# Reading an antibody interface on a cupin protein, edit by edit

The target is a cupin type-2 domain-containing protein, possibly just one domain of it. The site spans strands and loops, mixing charged side chains with hydrophobic ones.

Target sequence: MFGNVKNEAGLLFNKGNFKLVKKILKKDEEIAKHNHEDEEIIFTVLKGKMEMFLNETEKHVLVPGDILHFDGINFINGSALEDSEVSVTLIKK

The binder is an antibody Fv that starts as: VH: EVQLVQSGAEVKKPGSSVKVSCKASGYSFKNSVTHWVRQAPGQGLEWIGEINPFLDETKYNQKFKDRATLTVDKSTSTAYMELSSLRSEDTAVYYCARWASYSRKKRGGVWGQGTLVTVSS VL: DIQMTQSPSSVSASVGDRVTITCKASQSVGNFLAWYQQKPGKSPKLLIYKPLGRQSGVPSRFSDSGSGTDFTLTISSLQPEDFATYFCQQQYRPPYTFGGGTKVEIK

Structure prediction before any mutation:
């Protein structure tokens, strides 16, 4: 097969140059602070509503269709304001 | 109640391995980073590495990269640290921890009670 | 690696004394700096994580200052329960390094 379709939660793709993770969060679940110094990050809200912080100071409230890009050297953390689904793509610099 | 409870003390021979467990309760373990830190007797604290179950990733202090293995069991909310090829200088108390963070509200840090690993002939 | 240089390594003090502990990073860590208290046989206890301030249940006599490379923990009036070892830690870049510690002893 030339393409792979996945829709489950978890690590969906792990290639040499990128990784993609899909997560399901219940309302009030949190994403603990972390970073990835060697990667560019693309954070996409698929369902629900997420409150995300960069370096614990820059706040973004994200709804479905919003796409947040940031340099992975920056720390990211946040929480689900309602039941949510997100996709995180990590691309090697 | 947020807590981290570690497995009991171990006595090991040089050249063997040890695996320390760390069971989390009171928070979303699968969306949290767990850190491992050790302290030799009368010494300072040394970061070993971290495991991020959200990204299925580990980071290691380069000093330990070839001997330490961090894993998780998401179904039991338990983190594991395995250290192989043990030497006497690996005698230390090993801690697991979640660090403090900010999102909608302040979150305190949490440390396990520590696991003494003694390596002797 | 970011080295954390902590001073003094020990201090002898009396109840009621003001104690100042310094921590210097070999490169900027912004505000990503934590202070811990550790008593013998116990795990470290977080006192202050600078972005969040003093942790719940930590007395107001503990305060911090600084940013970038130079940080200070101050105990304004030392109490009997404050005799312990204190560590700083940078949480900016792995490996997340600790200072060498400051043992605060009764005089």
């Amino acid at each position: 097969m030339f393409g792979n379709v996945k829709n489950e939660a978890g690590l969906l793709f792990n290639k040499g140059n990128f990784k993609l993770v899909k997560k399901i969060l219940k309302k009030d679940e949190e994403i603990a602070k972390h970073n990835h110094e060697d990667e560019e990050i693309i954070f996409t809200v698929l369902k629900g509503k997420m409150e995300m912080f960069l370096n614990e100071t820059e706040k973004h409230v994200l709804v479905p269709g919003d796409i947040l890009h940031f340099d992975g050297i920056n720390f990211i953390n946040g929480s689900a304001l309602e039941d949510s689904e997100v996709s995180v793509t990590l691309i090697k610099k | 109640e947020v807590q981290l409870v570690q497995s009991g003390a171990e006595v090991k021979k040089p050249g063997s391995s040890v695996k320390v467990s760390c069971k989390a309760s009171g928070y979303s373990f699968k969306n949290s980073v767990t850190h491992w830190v050790r302290q030799a007797p009368g010494q300072g604290l040394e970061w070993i590495g971290e495991i991020n179950p959200f990204l299925d990733e580990t980071k290691y202090n380069q000093k330990f990269k070839d001997r330490a293995t961090l894993t998780v069991d998401k179904s039991t909310s338990t983190a594991y640290m395995e250290l192989s090829s043990l030497r006497s200088e690996d005698t230390a108390v090993y801690y697991c921890a979640r660090w403090a963070s900010y999102s909608r509200k302040k979150r305190g840090g949490v440390w396990g009670q520590g696991t003494l690993v003694t390596v002797s002939s | 690696d970011i080295q954390m240089t902590q001073s003094p390594s020990s201090v002898s003090a009396s109840v009621g004394d003001r104690v100042t502990i310094t921590c210097k990073a070999s490169q900027s860590v912004g505000n990503f700096l934590a202070w811990y208290q550790q008593k013998p046989g116990k795990s470290p206890k977080l006192l202050i994580y600078k972005p969040l301030g003093r942790q719940s249940g930590v007395p107001s006599r503990f305060s911090d200052s600084g940013s970038g490379t130079d940080f200070t923990l101050t105990i304004s009036s030392l109490q009997p329960e404050d005799f312990a070892t204190y560590f700083c830690q940078q949480q900016y870049r792995p490996p997340y390094t600790f200072g060498g510690g400051t043992k605060v002893e009764i005089k």

The structures here are computed rather than measured, so every effect on binding is a prediction. Numbering is sequential along each chain. Binder residues are labelled heavy-chain or light-chain, and all others belong to the target. Each mutant is made from, and compared with, the best design so far, called the baseline.

## Heavy-chain S101G

Q: Heavy-chain Ser101, in CDR-H3, only grazes the target's Lys33 and Glu56. How does S101G alter recognition of the target?

A: Predicted recognition is about the same, and the baseline stands. Glycine still brushes Glu56, suggesting that the serine side chain adds little here.

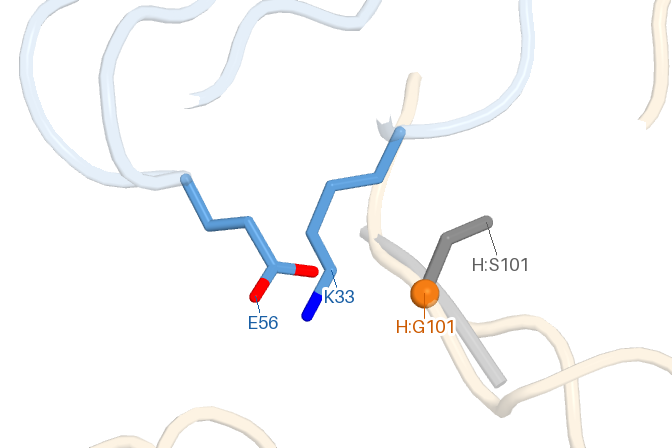
Heavy-chain S101G, with the old side chain in gray, the new residue in orange and target Lys33 and Glu56 in blue. Here and below, any dashes link polar atoms that lie close in one sampled model; the text follows the consensus of the predictions, so the two can differ.

## Heavy-chain K59S

Q: In CDR-H2, heavy-chain Lys59 hydrogen-bonds to the side chain and backbone of Asn35. If you tried K59S, what would you anticipate?

A: Essentially no change in predicted binding, so lysine stays. Serine makes no lasting contact, which suggests those hydrogen bonds are dispensable.

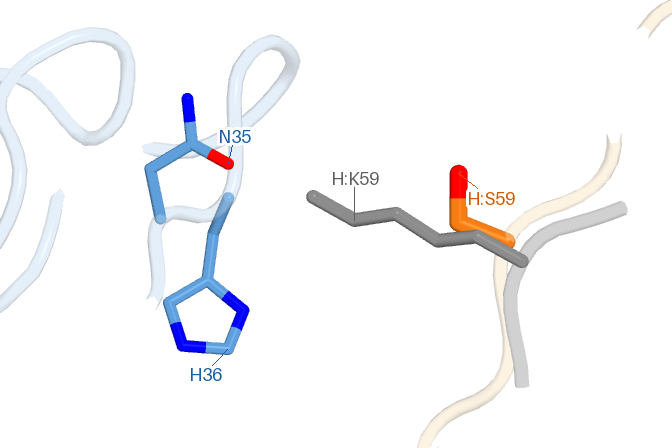
Heavy-chain K59S beside target Asn35 and His36.

## Light-chain P94N

Q: Light-chain Pro94, in CDR-L3, lightly touches Glu37. Can you tell me whether P94N affects binding?

A: In the model, it doesn't appear to. A backbone hydrogen bond to Glu37 forms, perhaps merely replacing one to water. The edit is not kept.

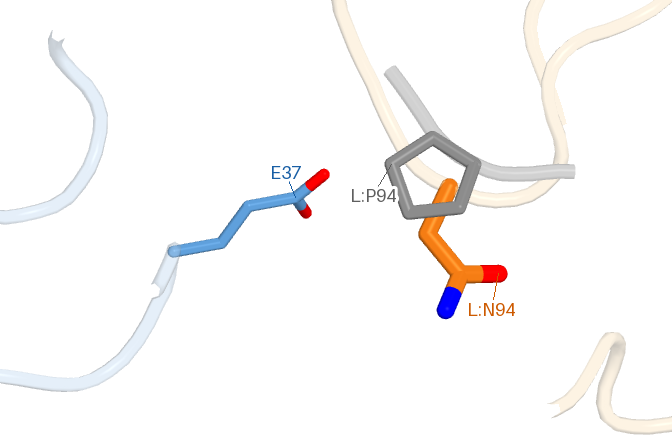
Light-chain P94N beside target Glu37.

## Light-chain Y92I

Q: Light-chain Tyr92, also in CDR-L3, skims Asn35, Glu37 and Phe75. So if I introduce Y92I, does binding go down?

A: No, it is predicted to hold steady. Isoleucine skims the same residues, as might be expected at the fringe of an interface. The baseline stays.

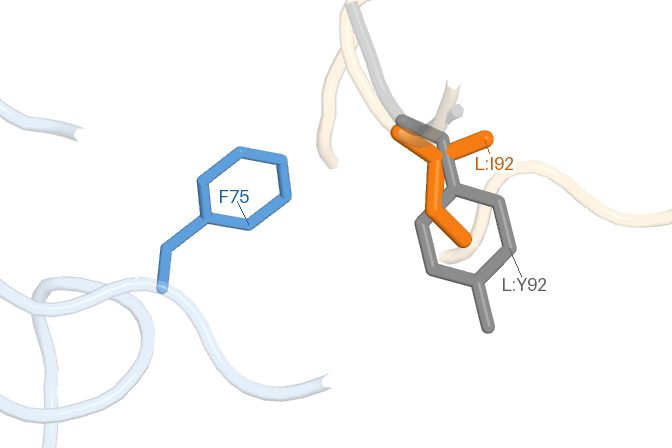
Light-chain Y92I near target Phe75.

## Heavy-chain S101T and Y102R

Q: In CDR-H3, heavy-chain Ser101 grazes Lys33 and Glu56, while heavy-chain Tyr102 rests against Phe53 and Glu56 and hydrogen-bonds through its backbone to Glu56 and Asn77. How do S101T and Y102R together alter recognition?

A: Predicted recognition improves, and this mutant becomes the baseline. Arginine keeps the tyrosine's contacts and adds a hydrogen bond to the Glu56 backbone, while threonine brushes Lys33, Glu56 and Asn77. A positive charge may suit this acidic spot, but the comparison cannot separate the edits.

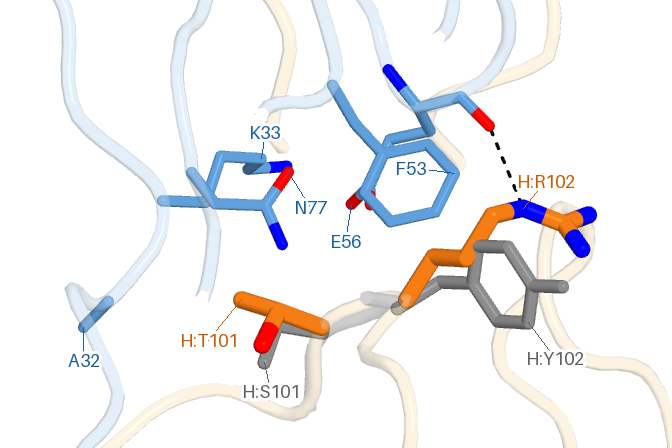
Heavy-chain S101T and Y102R among target Lys33, Phe53, Glu56 and Asn77.

## Heavy-chain E57Y and R102P

Q: Heavy-chain Glu57, in CDR-H2, forms a salt bridge with Lys19 and a hydrogen bond to His36, but sits near the like-charged Glu39. Heavy-chain Arg102 engages Phe53, Glu56 and Asn77. What would you anticipate from E57Y with R102P?

A: A predicted decline, so neither is kept. Tyrosine lies against His36 and bonds to the Asn35 backbone, but gives up the salt bridge. Proline loses Phe53 and the hydrogen bonds to Glu56. Either edit could be responsible.

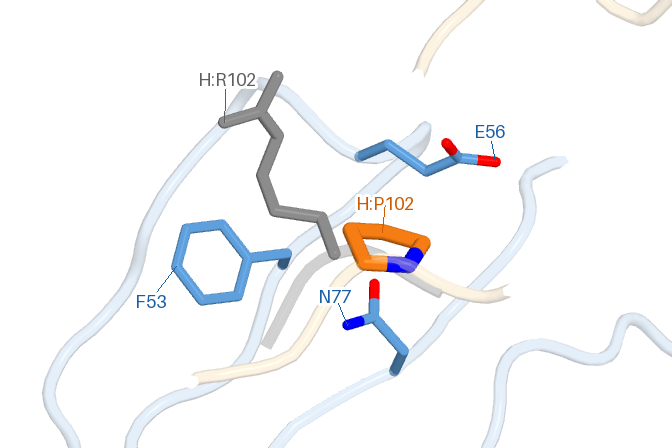
Heavy-chain R102P with target Phe53, Glu56 and Asn77.

## Heavy-chain F54D

Q: Heavy-chain Phe54, in CDR-H2, nestles against Lys23, Ile31 and Val88. Does F54D affect binding?

A: It seems to: modelled binding improves, and F54D joins the baseline. Aspartate forms a salt bridge with Lys23, while heavy-chain Asn31 gains hydrogen bonds to Lys23 and Glu29 and contact with Ile31. Pairing the lysine's charge is probably worth more than covering it with a ring.

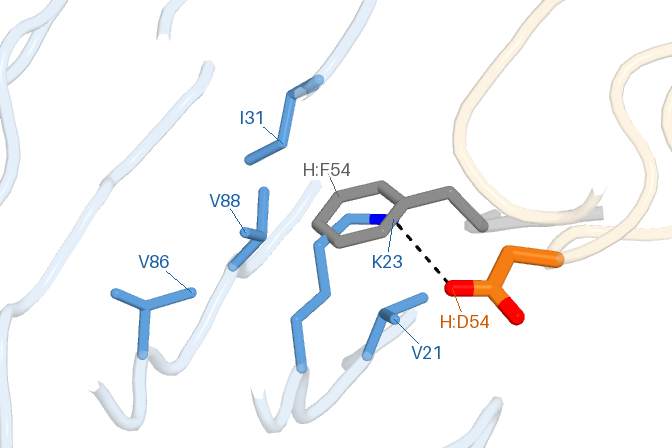
Heavy-chain F54D among target Val21, Lys23, Ile31 and Val88.

## Heavy-chain R102P

Q: Heavy-chain Arg102 lies against Phe53 and Glu56, with hydrogen bonds to Glu56 and Asn77. If I introduce R102P alone, does binding go down?

A: Yes, it is predicted to drop, so arginine stays. Proline still touches Glu56 and bonds to Asn77, but loses the rest. Its short ring and missing backbone NH are likely reasons.

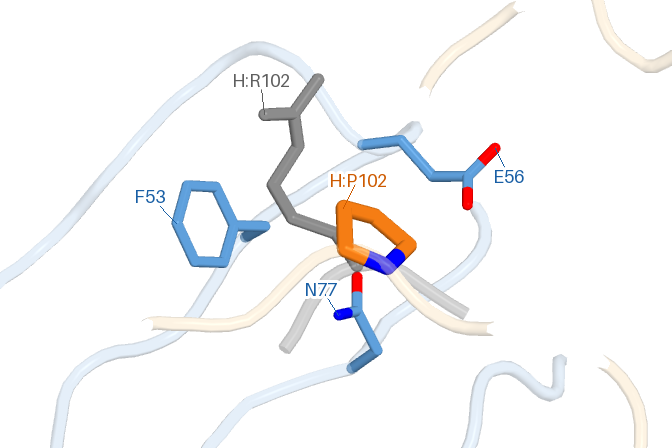
Heavy-chain R102P beside target Phe53, Glu56 and Asn77.

## Heavy-chain R104I

Q: Heavy-chain Arg104, in CDR-H3, forms a salt bridge with Asp28 and leans on Leu81. How does R104I alter recognition?

A: Predicted recognition worsens, and the edit is dropped. Isoleucine only grazes Glu30, Glu51, Ser79 and Leu81. Contacts shift elsewhere too, but this acidic patch plausibly prefers a long, positive side chain.

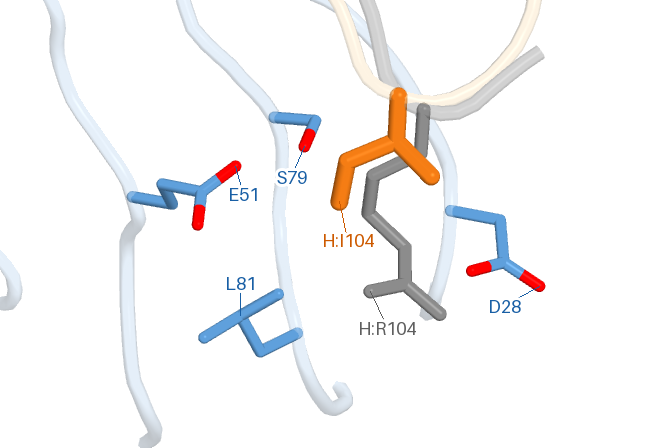
Heavy-chain R104I with target Asp28, Glu51, Ser79 and Leu81.

## Light-chain Y92Q

Q: Light-chain Tyr92 now just brushes Phe75. If you tried Y92Q, what would you expect?

A: Essentially no computed change, and the baseline stands. Glutamine brushes Phe75 as well. With aromatic, aliphatic and polar residues faring alike, this position looks tolerant.

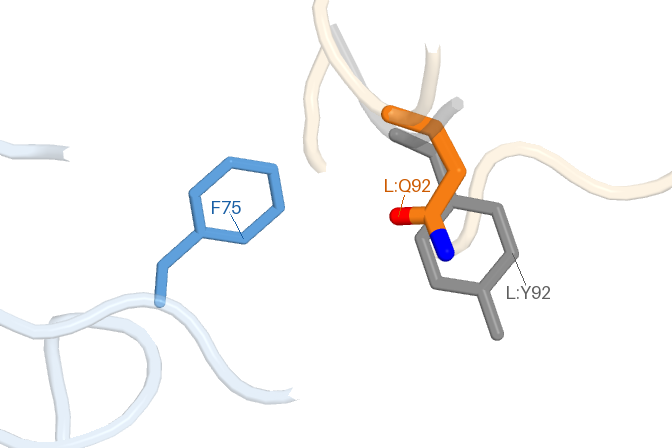
Light-chain Y92Q near target Phe75.

## Light-chain Y49N

Q: Light-chain Tyr49, a framework residue, hydrogen-bonds to Lys33. Can you tell me whether Y49N affects binding?

A: It seems to: predicted binding weakens, so tyrosine stays. Asparagine makes no stable contact, probably because it is too short, and heavy-chain Thr101 loses its hydrogen bonds to Lys33 and Asn77.

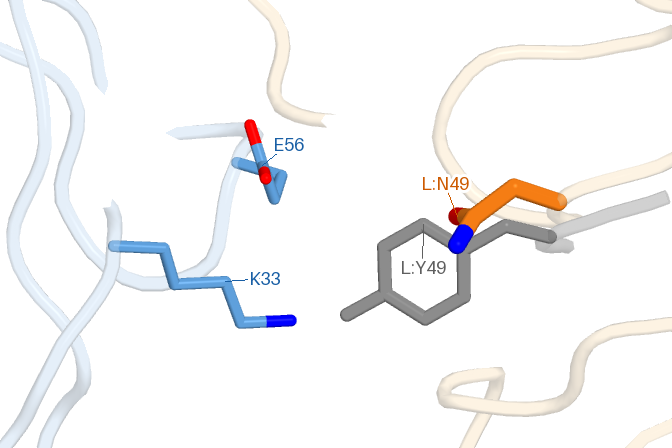
Light-chain Y49N with target Lys33 and Glu56.

## Heavy-chain S103V and R107N

Q: In CDR-H3, heavy-chain Ser103 hydrogen-bonds to Glu30 and heavy-chain Arg107 forms a salt bridge with it. So if I introduce S103V and R107N, does binding go down?

A: Yes, it drops in the model, and neither is kept. Valine touches Glu30 without bonding, and asparagine offers a neutral hydrogen bond. Poorer pairing of that carboxylate may explain the result, though each edit's share is unknown.

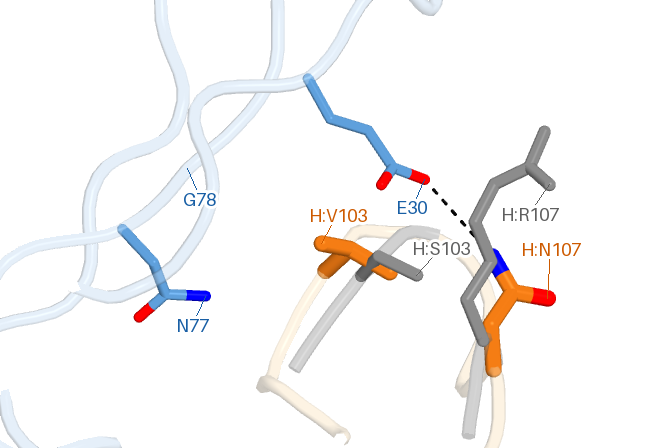
Heavy-chain S103V and R107N with target Glu30, Asn77 and Gly78.

## Heavy-chain S103R

Q: Heavy-chain Ser103 sits against Glu30 and hydrogen-bonds to it. How does S103R alter recognition?

A: Modelled recognition worsens, so serine stays. Arginine gains a salt bridge with Glu30, but heavy-chain Arg98 loses its own, and heavy-chain Thr101 loses its bond to the Lys33 backbone. The larger side chain may displace existing partners.

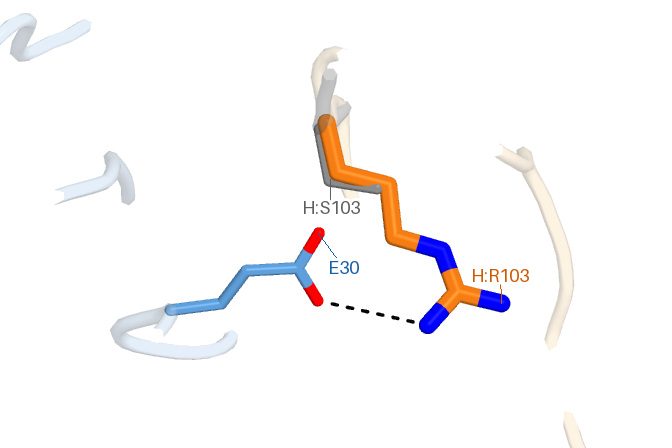
Heavy-chain S103R beside target Glu30.

## Heavy-chain T101S

Q: Heavy-chain Thr101 now rests on Ala32 and hydrogen-bonds to Asn77 and the Lys33 backbone. What would you anticipate from T101S?

A: A predicted improvement, which returns serine to the baseline. It settles against Lys33 and Asn77 without those hydrogen bonds, so the contacts do not readily explain the gain. The result hints that Y102R drove the earlier paired improvement.

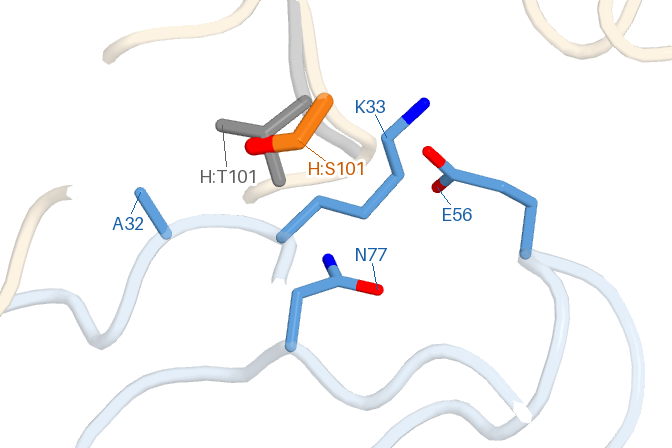
Heavy-chain T101S among target Ala32, Lys33, Glu56 and Asn77.

## Heavy-chain E57P

Q: Heavy-chain Glu57 still pairs with Lys19 and bonds to His36, close to Glu39. Does E57P affect binding?

A: It seems to: computed binding weakens, and glutamate stays. Proline scarcely reaches Lys19. Both mutants that replace this glutamate lose the salt bridge, suggesting that its bonds outweigh any repulsion from Glu39.

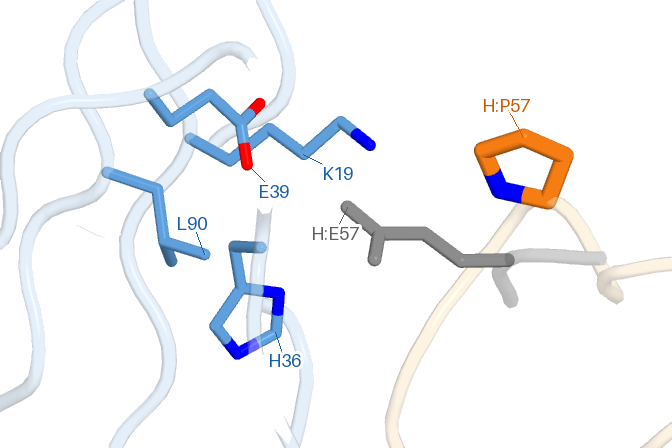
Heavy-chain E57P with target Lys19, His36, Glu39 and Leu90.

## Heavy-chain D54F and R102K

Q: Heavy-chain Asp54 touches Val21 and pairs with Lys23, while heavy-chain Arg102 engages Phe53, Glu56 and Asn77. If I introduce D54F and R102K, does binding go down?

A: Yes, predicted binding drops sharply, and the baseline stands. Lysine keeps the arginine's contacts. Phenylalanine again covers Lys23, Ile31 and Val88, but the salt bridge is gone and Lys23 lies near the like-charged heavy-chain Lys74. That points to D54F, consistent with the earlier F54D result, though R102K may contribute.

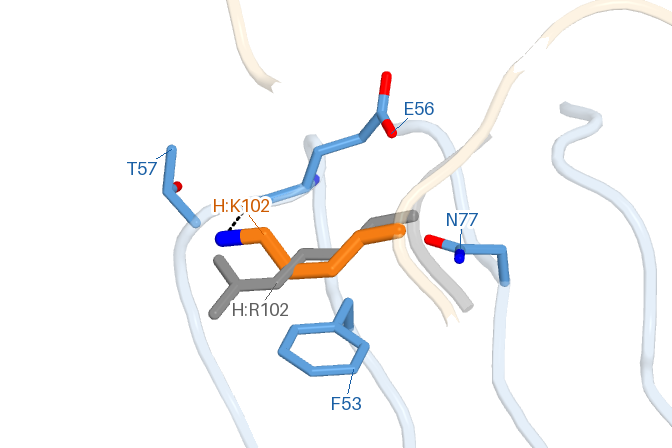
Heavy-chain R102K with target Phe53, Glu56, Thr57 and Asn77.

## Heavy-chain R104D and light-chain P51R

Q: In this baseline, heavy-chain Arg104 leans on Leu81, and light-chain Pro51, in CDR-L2, touches Glu56. How do R104D and P51R alter recognition?

A: Predicted recognition worsens greatly, so neither is kept. The new light-chain arginine still touches Glu56. The aspartate lands near Glu30, and heavy-chain Ser103 shifts from Glu30 to Asn77 and Gly78. Charge repulsion is a plausible cause, although the edits are not separated here.

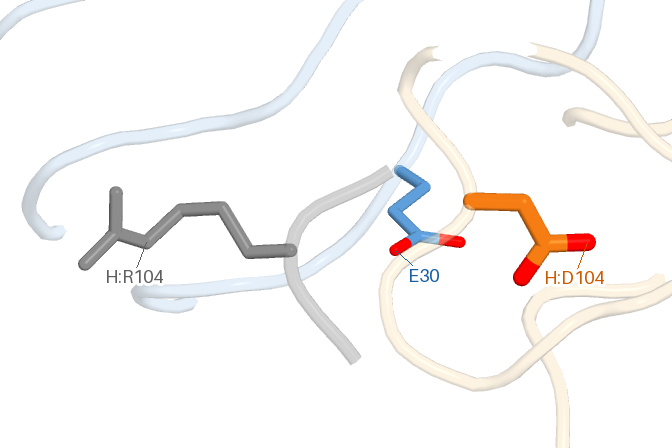
Heavy-chain R104D near target Glu30, with the old binder laid onto the new pose.

## Heavy-chain L55F

Q: Heavy-chain Leu55, in CDR-H2, lies against Val21, His36 and Leu90. If you tried L55F, what would you anticipate?

A: An improvement in predicted binding, and the edit is kept. Phenylalanine retains those contacts, extends to Lys23 and Val88, and adds a backbone hydrogen bond to Lys19. The ring probably covers this largely hydrophobic patch more fully.

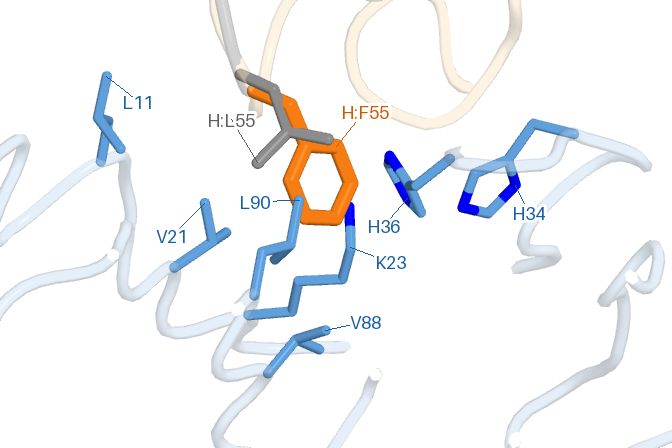
Heavy-chain L55F among target Val21, Lys23, His36, Val88 and Leu90.

## The resulting design

The best design of the series carries heavy-chain F54D, L55F and Y102R. It is predicted to bind far better than the start, and its interface is modelled with confidence.

Final sequence: VH: EVQLVQSGAEVKKPGSSVKVSCKASGYSFKNSVTHWVRQAPGQGLEWIGEINPDFDETKYNQKFKDRATLTVDKSTSTAYMELSSLRSEDTAVYYCARWASRSRKKRGGVWGQGTLVTVSS VL: DIQMTQSPSSVSASVGDRVTITCKASQSVGNFLAWYQQKPGKSPKLLIYKPLGRQSGVPSRFSDSGSGTDFTLTISSLQPEDFATYFCQQQYRPPYTFGGGTKVEIK

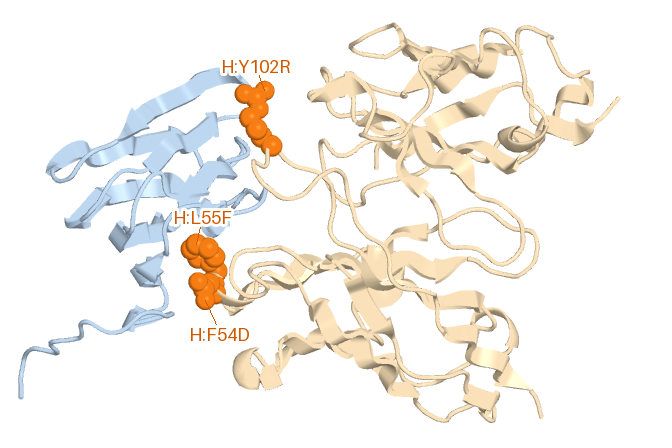
The whole final complex, with the target pale blue, the binder pale orange and side chains that differ from the start as orange spheres.

## What this target wants from a binder

In CDR-H2, the predictions favor acidic residues flanking an aromatic one: heavy-chain Asp54 for the target's Lys23, heavy-chain Phe55 over Val21, Val88 and Leu90, and heavy-chain Glu57 for Lys19 and His36.

In CDR-H3, they favor small polar residues alternating with long positive ones: heavy-chain Ser101 by Lys33, heavy-chain Arg102 by Phe53 and Glu56, heavy-chain Ser103 at Glu30, and heavy-chain Arg104 toward Asp28. They also favor the reach of light-chain Tyr49 to Lys33. Heavy-chain position 59 and light-chain positions 92 and 94 tolerate the edits tried.

The predictions argue against proline at heavy-chain 57 or 102, phenylalanine at heavy-chain 54, arginine at heavy-chain 103, loss of the positive charge at heavy-chain 104, and a short side chain at light-chain 49.